# Reading a Ferritin-Family Surface: Worked Problems in Binder Design

## The surface under the binder

The binder covers a patch built from two kinds of surface. One is helical: a greasy stripe of isoleucine, phenylalanine and leucine, edged by many acidic residues. The other is the loop at the start of the chain, where a methionine and a tryptophan lie exposed. The target is a ferritin family protein from a Syntrophomonadaceae bacterium, and the sequence shown may be one domain of it. Every structure and every binding effect described here is computed; none is measured.

Target sequence: MGWSTLKFSGEEIIEIALQMEESGKLFYETALPLAESDKLKEMLAYLAKEEEKHYQTFLSLGEQLKYQVRPNESYAGEYEDYVKSLIDSHIFKLTEVEDLVKEIKKDRDIIRFAINFEKDSIAIFQEFRNASNKEGAEILEKLINEEKEHIKKISQFFHSM

Starting binder, 88 residues: SEEARRETLKKVLGVLRYIKENHRKKMSARLMARFSLVALNALYEVAFPEDKEEVEELADEILNMKELNKEVLFEIVLKIEEIVRRNQ

Predicted structure:
């Protein structure tokens, strides 16, 4: 259908990242009052602050490094189609937050959604890293590692339930 | 399945709502266009046969827009929403 003719720009990649971080923050903030466990509430507050920190990092990256993400040189042919599919599926997820919150019935639901958000962020940030120069890639690698630490924390909480 | 179709239409409406709420402050015209094309591609897969041509025409309108314009894109978003409602 027409995906191949609307190429990514470096500014658009940063803008998508900002939307992802803001949607993640929104999820954690709206899920927080629905959580039953006080420890889960504390973790959600922490994760919301982490998403805000990542948002500020992407704002800074966009201002300082706006031409360092070069998706058209890194995404070609079959690989470009893969990256488009990955981003398109995440667009649906970031726009579903308010509906997703309505599906929360137990703390286990919050944990499942949180893990999925963190996993999706890692997958997309890895592809943004692939499109970045060395400086941008180092920043994205740091963010990817932080998202991995979030998954470990969420998973440890899940196993203590 | 009809359940999968309804879920897709709901997701499309979610994307359209997101655009309507965020386009002025948080979205570039290019991002509006991308989100609109994502909505159109999903809608195409589940739309009634009689509406598929209109879905394609809206997507082509975006793809052929020489300079992306938020006002024109917003009008297209409203047209997508109307097609979704006819398909529910």
């Amino acid at each position: 259908m027409g995906w191949s003719t609307l190429k990514f720009s470096g500014e658009e990649i940063i803008e998508i990242a900002l939307q992802m971080e803001e949607s993640g923050k929104l999820f954690y903030e709206t899920a927080l009052p629905l959580a039953e466990s006080d420890k889960l509430k504390e973790m959600l507050a922490y994760l919301a602050k982490e998403e805000e920190k990542h948002y500020q990092t992407f704002l800074s990256l966009g201002e300082q490094l706006k031409y360092q993400v070069r998706p058209n040189e890194s995404y070609a042919g079959e690989y470009e189609d893969y990256v488009k599919s990955l981003i398109d599926s995440h667009i649906f997820k970031l726009t579903e937050v308010e509906d997703l919150v309505k599906e929360i019935k137990k703390d286990r639901d919050i944990i499942r959604f949180a893990i999925n958000f963190e996993k999706d962020s890692i997958a997309i940030f890895q592809e943004f890293r692939n499109a970045s120069n060395k400086e941008g890639a180092e920043i994205l690698e740091k963010l990817i590692n932080e998202e991995k630490e979030h998954i470990k924390k969420i998973s440890q909480f899940f196993h203590s339930m | 399945s009809e359940e999968a179709r309804r879920e897709t239409l709901k997701k499309v409406l979610g994307v359209l709502r997101y655009i309507k709420e965020n386009h002025r402050k948080k979205m570039s015209a290019r991002l509006m266009a991308r989100f609109s094309l994502v909505a159109l591609n999903a809608l195409y897969e589940v739309a009634f046969p009689e509406d598929k041509e209109e879905v394609e025409e809206l997507a082509d309108e975006i793809l052929n827009m020489k300079e992306l314009n938020k006002e024109v894109l917003f009008e297209i978003v409203l047209k997508i929403e109307e097609i979704v409602r006819r398909n529910q």

In the starting model, the binder's helix 1 and helix 2 cover the target's helices. Binder Val15, Phe35 and Val38 meet the greasy stripe of target Ile91, Phe92, Leu94 and Thr95. Binder Arg17, Lys26, Arg30 and Arg34 form salt bridges with target Asp99, Glu22 and Glu12. Binder Asn41 and Glu56 reach target Met1 and Trp3. This is the first working design, and each round changes three binder residues at once.

## Helices 1 and 2 against the helical stripe

What happens with p.Tyr18Val/Leu31Phe/Glu56Tyr? Tyr18, on helix 1, hydrogen-bonds to target Gln19 and touches Leu94 and Thr95. Leu31, on helix 2, lies against target Ile16 and Gln19, and Glu56, on helix 3, against Met1.

Prediction: the trio scores far below the working design, which stays as it is. The model gives no trustworthy placement, so new contacts cannot be read. Valine lacks tyrosine's ring and hydroxyl, which may be part of the loss.

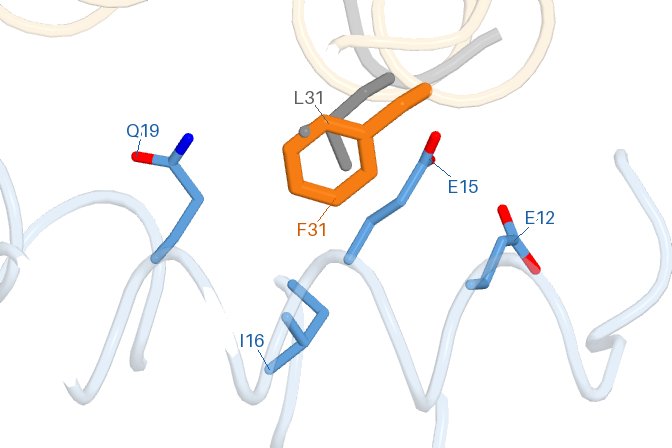
Binder mutation p.Leu31Phe near target Glu12, Glu15, Ile16 and Gln19, with the old side chain gray, the new one orange and the target blue. In every panel, a dashed line is a polar contact in that particular model; the text follows the consensus of the predictions, so the two can differ.

How does p.Lys11Phe/Gly14Asn/Asn41Phe fare? Lys11 lies along target Phe92 and Glu96, Gly14 only grazes Thr95, and Asn41, on helix 2, rests on Met1 and Trp3.

Prediction: this round is expected to hurt binding badly, and the working design is kept. The binder's position is again too uncertain to interpret. Two polar residues become large greasy ones, a plausible source of trouble, but the three mutations cannot be separated.

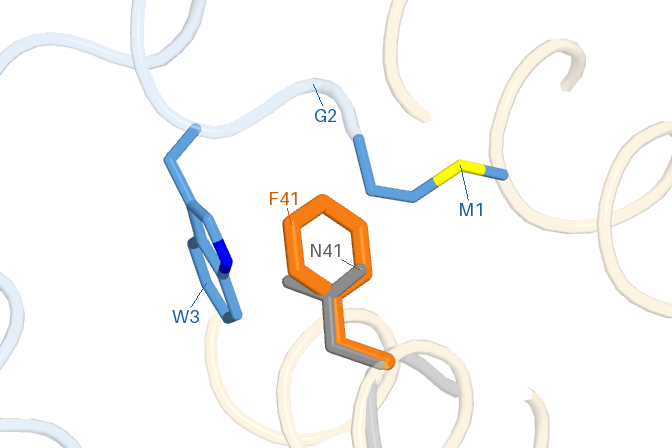
Binder mutation p.Asn41Phe near target Met1, Gly2 and Trp3, with the variant laid onto the earlier design's pose.

Can the greasy center take a hydroxyl? The round is p.Phe35Tyr/Glu56Phe/Leu63Phe. Phe35, on helix 2, sits on target Ile91 and Leu94; Glu56 touches Met1; Leu63, on helix 3, skims Thr5 and Leu6.

Prediction: binding is predicted to diminish, and the working design stands. Tyr35 keeps Ile91 and hydrogen-bonds to target Gln19, but no longer meets Leu94. Phe56 still covers Met1, and Phe63 now rests on Thr5. Elsewhere, Tyr18 loses its hydrogen bond to Gln19. The added polarity at position 35 probably suits the greasy stripe less well.

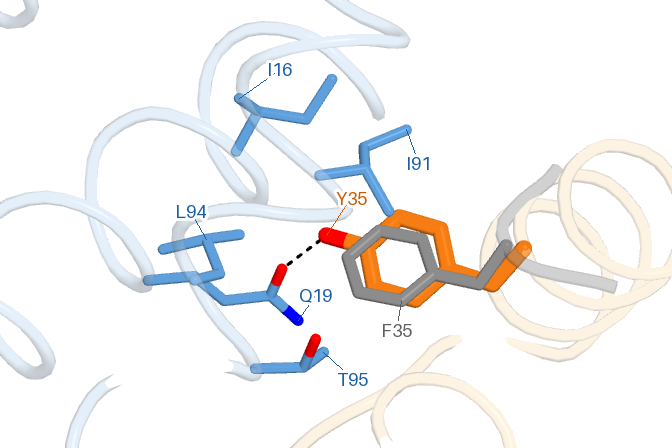
Binder mutation p.Phe35Tyr near target Ile16, Gln19, Ile91, Leu94 and Thr95.

What does p.Gly14Leu/Val15Thr/Ala42Leu do? Gly14 still grazes Thr95. Val15, beside it on helix 1, covers target Phe92 and Thr95, and Ala42, on helix 2, touches Phe92.

Prediction: the change is computed to be very unfavorable and is not kept. Leu14 and Leu42 find no lasting partner on the target, and Thr15 merely brushes Ile87. Val38 also loses Phe92. Threonine is more polar than valine, a likely handicap beside Phe92, though the two leucines may share the blame.

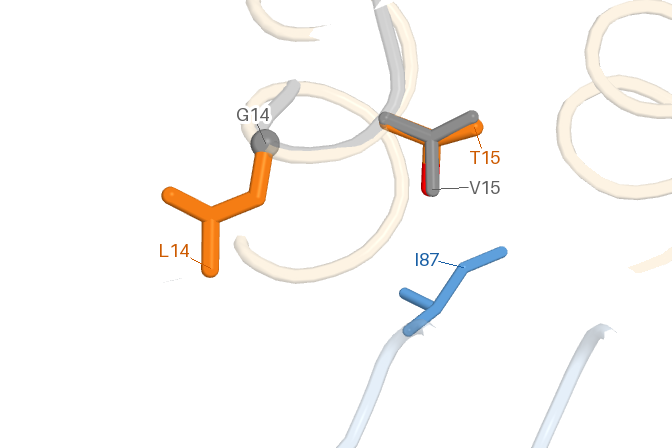
Binder mutations p.Val15Thr and p.Gly14Leu near target Ile87, with the old binder laid onto the new pose.

## The middle of helix 2 and its neighbors

Does swapping one greasy side chain for another matter? The round is p.Leu31Ile/Phe35Trp/Glu56Gln, at residues that touch target Ile16 and Gln19, Ile91 and Leu94, and Met1, in that order.

Prediction: it scores level with the working design, which stays unchanged. Ile31 rests on Glu12, Glu15 and Ile16. Trp35 covers Ile16 and Ile91 and hydrogen-bonds to Gln19, while Gln56 moves to Trp3. Tyr18 gives up its hydrogen bond to Gln19, and Arg34 gains a salt bridge with Asp88. The greasy character of positions 31 and 35 survives, which probably explains the small effect.

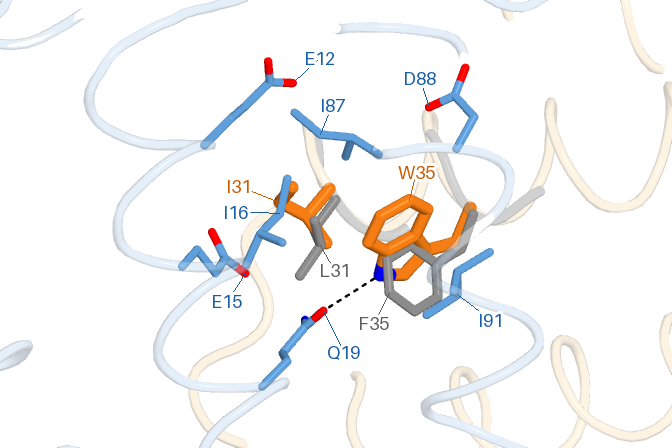
Binder mutations p.Phe35Trp and p.Leu31Ile near target Glu12, Glu15, Ile16, Gln19, Ile87, Asp88 and Ile91.

What if a side chain is removed altogether? In p.Val15Gly/Ala33Val/Glu56Ile, Val15 covers target Phe92 and Thr95, Ala33 grazes Leu6, and Glu56 touches Met1.

Prediction: the trio is expected to hurt binding severely, so the working design remains. No reliable docked arrangement emerges. Glycine offers Phe92 no side chain at all, a probable cost, although the other two mutations are untested alone.

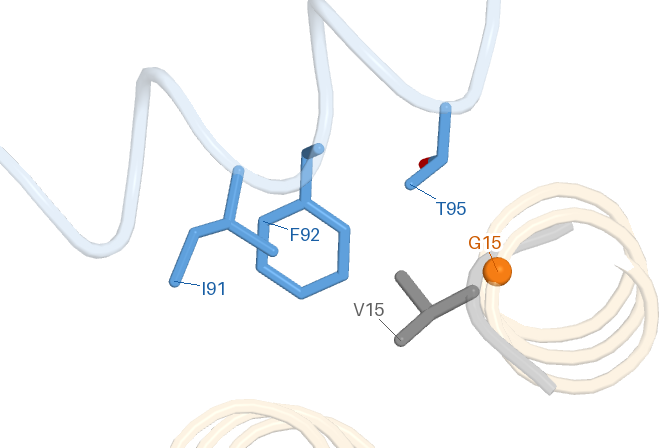
Binder mutation p.Val15Gly near target Ile91, Phe92 and Thr95, with the variant laid onto the earlier design's pose.

Tyrosine returns at position 35 in p.Gly14Pro/Phe35Tyr/Leu63Gly. How does it do in new company? Gly14 and Leu63 make only slight contact, with Thr95 and with Thr5 and Leu6, while Phe35 covers Ile91 and Leu94.

Prediction: the round scores below the working design and is set aside. Pro14 gains contact with Thr95 and Glu96, and the backbone of Gly63 hydrogen-bonds to Thr5. Tyr35 again bonds to Gln19, now touching Ile91 and Thr95, and again misses Leu94. As before, a polar hydroxyl in a greasy spot is a reasonable suspect.

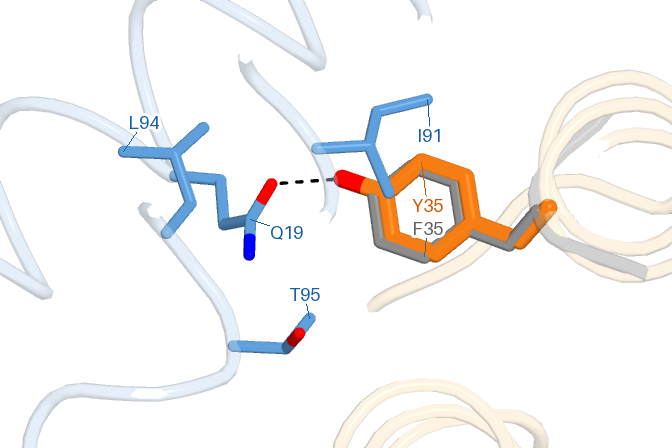
Binder mutation p.Phe35Tyr near target Gln19, Ile91, Leu94 and Thr95.

## The acidic rim and the Trp3 loop

What can polar and charged residues do at the edge? In p.Gly14Asn/Asn22Arg/Asn69Asp, Gly14 grazes target Thr95, while Asn22, on helix 1, and Asn69, in a loop, have no steady contact.

Prediction: the trio is predicted to boost binding and becomes the working design, now with Asn14, Arg22 and Asp69. Asn14 hydrogen-bonds to target Asp99. Arg22 comes close to Gln19, Glu22 and Leu26 without settling, and Asp69 stays clear of the target. Arg34 also gains a salt bridge with Asp88. The new bond to Asp99 likely contributes, but its share is not isolated.

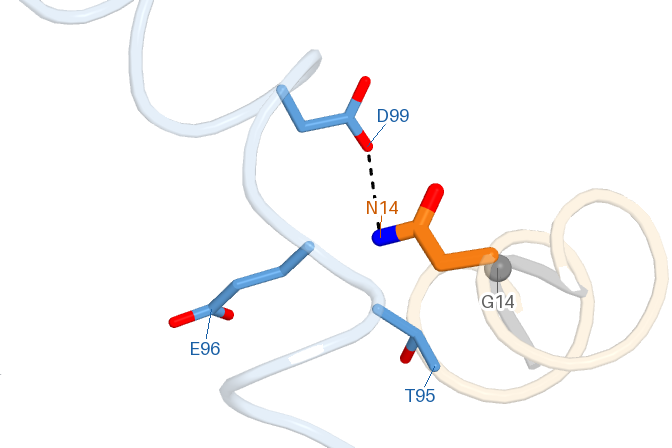
Binder mutation p.Gly14Asn near target Thr95, Glu96 and Asp99.

Next comes helix 3, with p.Glu56Ala/Glu57Ala/Leu63Gln. In the current model Glu56 and Leu63 both rest on target Trp3, and Glu57 touches nothing.

Prediction: this is computed to be favorable, and all three mutations join the working design. Ala56 and Gln63 keep Trp3, and Gln63 adds a hydrogen bond to the backbone of target Ser4. Ala57 remains free. Arg34 now hydrogen-bonds to Thr5, and Asn41 touches Gly2. Glutamine's ability to both cover and hydrogen-bond may suit this loop.

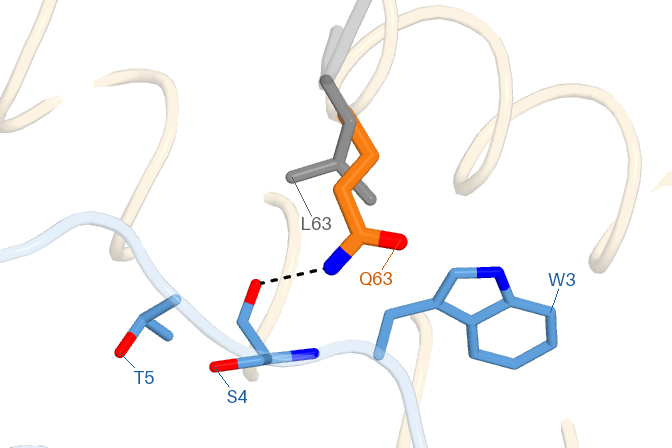
Binder mutation p.Leu63Gln near target Trp3, Ser4 and Thr5.

How sensitive is the same helix to p.Ala59Gly/Asp60Asn/Lys66Gly? Ala59 lies on target Trp3, Asp60 hydrogen-bonds to it, and Lys66 is off the interface.

Prediction: binding is expected to stay about the same, and the working design does not change. Gly59 has only a light touch on Trp3, while Asn60 keeps the hydrogen bond. Gly66 meets nothing. Gln63 leaves Trp3 as Leu40 arrives. Asparagine is still polar, which fits the small effect.

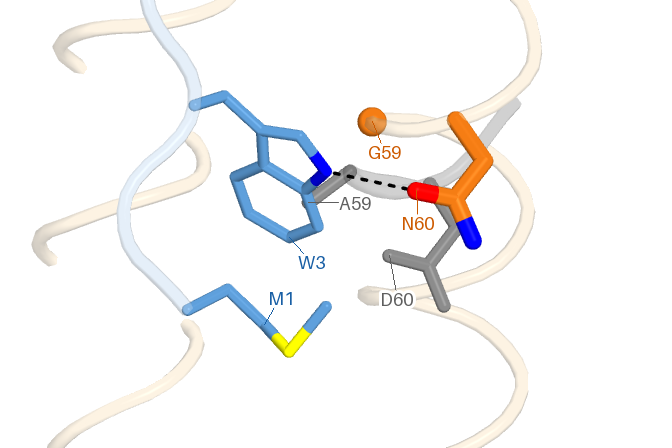
Binder mutations p.Asp60Asn and p.Ala59Gly near target Met1 and Trp3.

## The greasy core and its charged border

Is contact alone enough? Consider p.Val15Gln/Arg17His/Val38Ala. Val15 covers target Phe92 and Thr95; Arg17 forms salt bridges with Glu98 and Asp99; Val38, on helix 2, meets Asp88, Ile91 and Phe92.

Prediction: the trio scores far below the working design, which is retained. Gln15 touches the same two residues as valine did, yet His17 loses its partners and Ala38 hardly reaches Phe92. The loss of greasy bulk at 38 and of a salt bridge at 17 both look costly, but they arrive together.

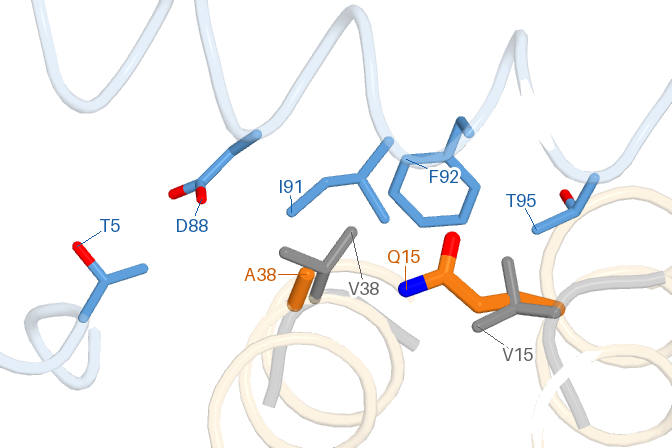
Binder mutations p.Val15Gln and p.Val38Ala near target Thr5, Asp88, Ile91, Phe92 and Thr95.

What follows from p.Arg17Asn/Tyr18Ala/Leu31Asn? Arg17 pairs with target Glu98 and Asp99, Tyr18 holds Gln19, Leu94 and Thr95, and Leu31 rests on Gln19.

Prediction: it is expected to hurt binding greatly, and nothing is carried forward. Asn17 makes no steady contact, Ala18 keeps only Thr95, and Asn31 shifts to Glu15. Lys10 does pick up a salt bridge with Asp99. Uncharged asparagine cannot replace arginine's salt bridges, a likely part of the loss.

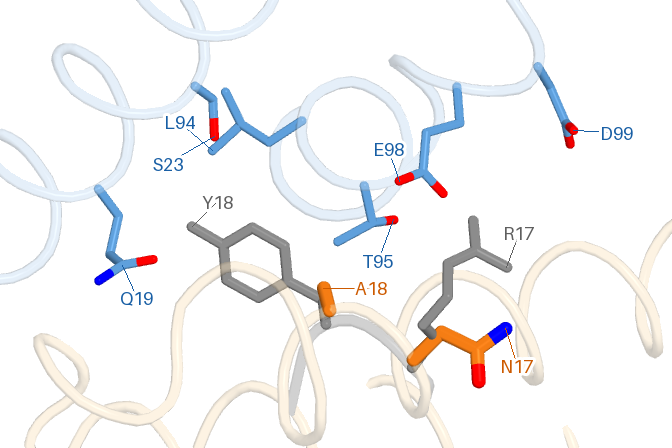
Binder mutations p.Tyr18Ala and p.Arg17Asn near target Gln19, Ser23, Leu94, Thr95, Glu98 and Asp99.

Arg34 is the busiest residue on helix 2. It hydrogen-bonds to target Thr5 and the backbone of Leu6, bridges Glu12 and Asp88, and lies on Phe8 and Ile91. What does p.Arg34Gln/Phe35Met/Gln63Tyr change, given that Phe35 covers Ile91, Leu94 and Thr95, and Gln63 holds Trp3 and Ser4?

Prediction: binding is predicted to diminish sharply, and the working design is kept. Gln34 retains Thr5 and Leu6, Met35 only Ile91, and Tyr63 only Trp3. Methionine is not aromatic, which may matter at 35, but the cause could lie at any of the three.

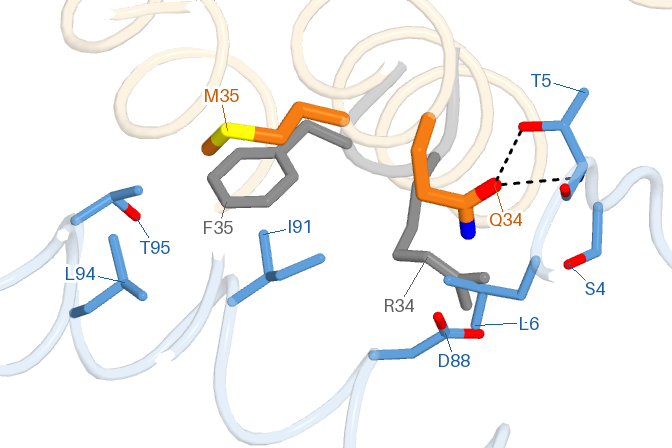
Binder mutations p.Arg34Gln and p.Phe35Met near target Ser4, Thr5, Leu6, Asp88, Ile91, Leu94 and Thr95.

Can relieving a charge clash help? In p.Tyr18Leu/Glu21Ser/Arg30Gln, Glu21 sits near target Glu98, like charge facing like. Tyr18 holds Gln19, Leu94 and Thr95, and Arg30 lies on Leu6 and Glu12.

Prediction: the result is computed to be highly unfavorable, so the working design stands. The modelled pose is too unsure to show what replaces the old contacts. Leucine is greasy but has neither ring nor hydroxyl, a possible reason; any benefit from Ser21 is hidden.

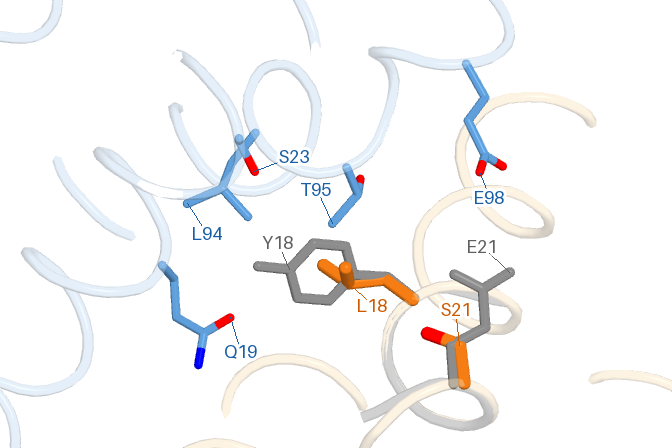
Binder mutations p.Tyr18Leu and p.Glu21Ser near target Gln19, Ser23, Leu94, Thr95 and Glu98, with the variant laid onto the earlier design's pose.

## The connecting loop, position 34 and Trp3

What does p.Lys26Met/Leu37Lys/Tyr44Asp do? Lys26, in the loop between helices 1 and 2, forms a salt bridge with target Glu22, and its backbone hydrogen-bonds to Gln19. On helix 2, Leu37 touches Thr5 and Tyr44 lies on Trp3.

Prediction: the round scores far below the working design and is dropped. The model settles on no dependable pose. Methionine cannot form the salt bridge with Glu22, and aspartate lacks the aromatic ring that faced Trp3; either may contribute.

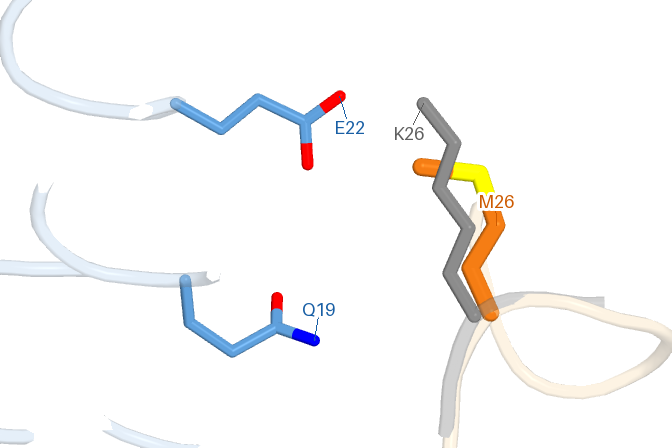
Binder mutation p.Lys26Met near target Gln19 and Glu22, with the variant laid onto the earlier design's pose.

Position 34 is changed again in p.Lys11Phe/Val15Ser/Arg34His. Lys11 rests on target Phe92, Val15 on Phe92 and Thr95, and Arg34 has its wide set of partners.

Prediction: the trio is expected to hurt binding a great deal, leaving the working design in place. Phe11 and Ser15 both touch Phe92, but Ser15 misses Thr95. His34 keeps the bond to the backbone of Leu6, adds one to Asp88 and loses Glu12. Asn14 loses Asp99. Serine is smaller and more polar than valine, a likely weakness here.

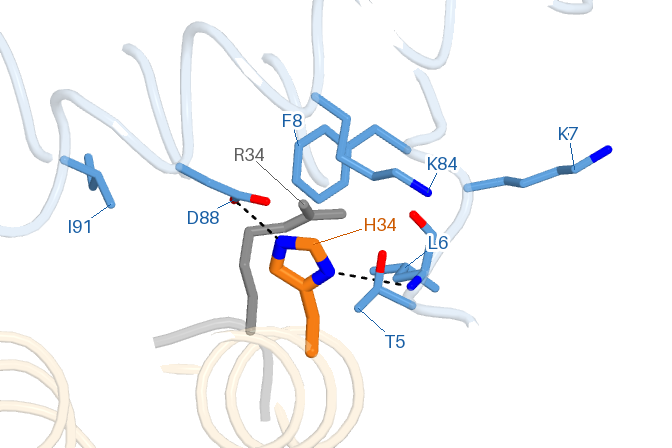
Binder mutation p.Arg34His near target Thr5, Leu6, Lys7, Phe8, Lys84, Asp88 and Ile91.

What if position 34 gives up polarity entirely? The round is p.Arg34Leu/Ala59Gly/Asp60Trp. Arg34's bonds and salt bridges are all at stake, as are Ala59's contact with target Trp3 and Asp60's hydrogen bond to it.

Prediction: the trio is predicted to boost binding, and all three mutations enter the working design. Leu34 covers Leu6 and Ile91, and Trp60 lies on Met1 and Trp3, while Gly59 barely reaches Trp3. Arg30 gains a salt bridge with Glu15, and Asn41 hydrogen-bonds to the backbone of Gly2. Greasy contact at 34 and 60 seems to repay the lost polar bonds.

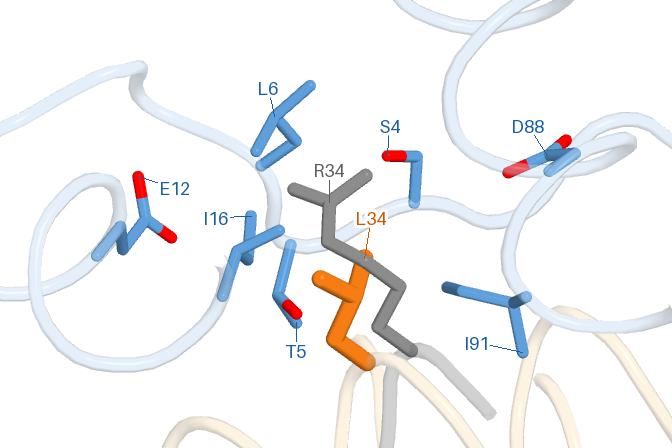
Binder mutation p.Arg34Leu near target Ser4, Thr5, Leu6, Glu12, Ile16, Asp88 and Ile91.

And p.Lys26Ser/Val38His/Glu45Ile? Lys26 bridges target Glu22, Val38 covers Asp88, Ile91 and Phe92, and Glu45 skims Met1.

Prediction: it scores far below the working design, which is unchanged. Ser26 keeps the backbone bond to Gln19 and hydrogen-bonds to Glu22. His38 touches the same three residues and bonds to the backbone of Asp88, while Ile45 finds nothing. Contacts alone do not explain so large a drop; the lost charge at 26 and added polarity at 38 are candidates.

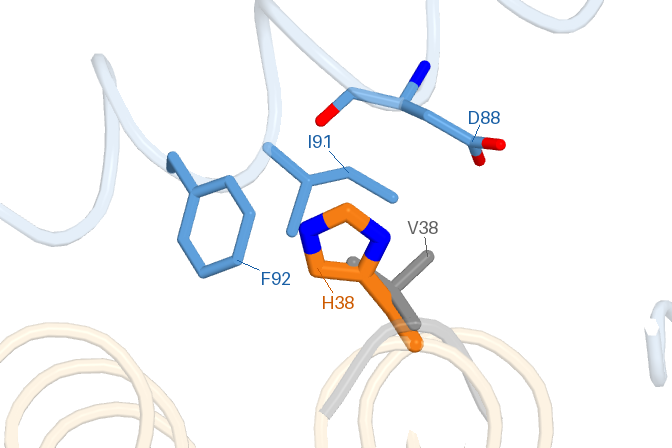
Binder mutation p.Val38His near target Asp88, Ile91 and Phe92.

## The finished design

The overall best is the working design that took up Leu34, Gly59 and Trp60, on top of Asn14, Arg22, Ala56, Ala57, Gln63 and Asp69. It is predicted to bind far better than the start.

Final binder: SEEARRETLKKVLNVLRYIKERHRKKMSARLMALFSLVALNALYEVAFPEDKEEVAALGWEIQNMKELDKEVLFEIVLKIEEIVRRNQ

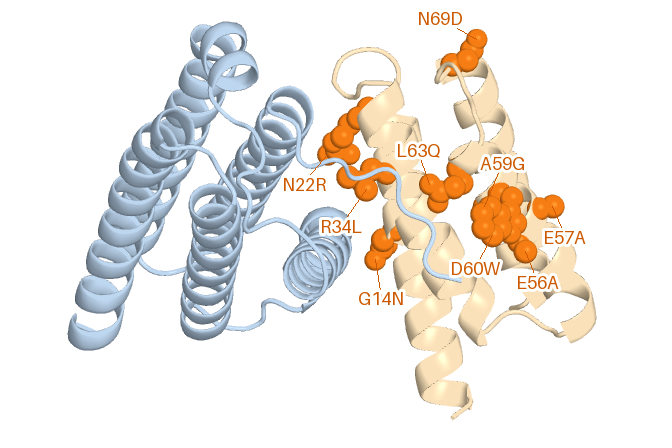
The whole final complex, with the target pale blue, the binder pale orange and the side chains that differ from the start as orange spheres.

## What this target wants from a binder

The predictions favor a greasy center facing target Ile91, Phe92, Leu94 and Thr95. Valine looks best kept at binder 15 and 38, since every polar or smaller replacement falls in a far weaker round, even where contacts persist. Position 35 favors a greasy aromatic: tryptophan holds level, while tyrosine and methionine appear only in losing rounds. Leucine or isoleucine seems acceptable at 31, and tyrosine looks valuable at 18.

Around that center, positive charge is favored where it meets acid: Arg17 near target Glu98 and Asp99, and Lys26 near Glu22. Asn14 can reach Asp99, though it also appears in one poor round. Arginine at 34 is not essential, since leucine sits there in the best design, but glutamine and histidine do not share that success.

At the target's Met1 to Ser4 loop, the predictions favor Trp60 against Met1 and Trp3, a small Ala56, and Gln63, which covers Trp3 and bonds to the backbone of Ser4. What to avoid is polarity in the greasy center and loss of charge at 17 or 26. Because mutations always came in threes, each of these lessons is a likely reading, not an isolated effect.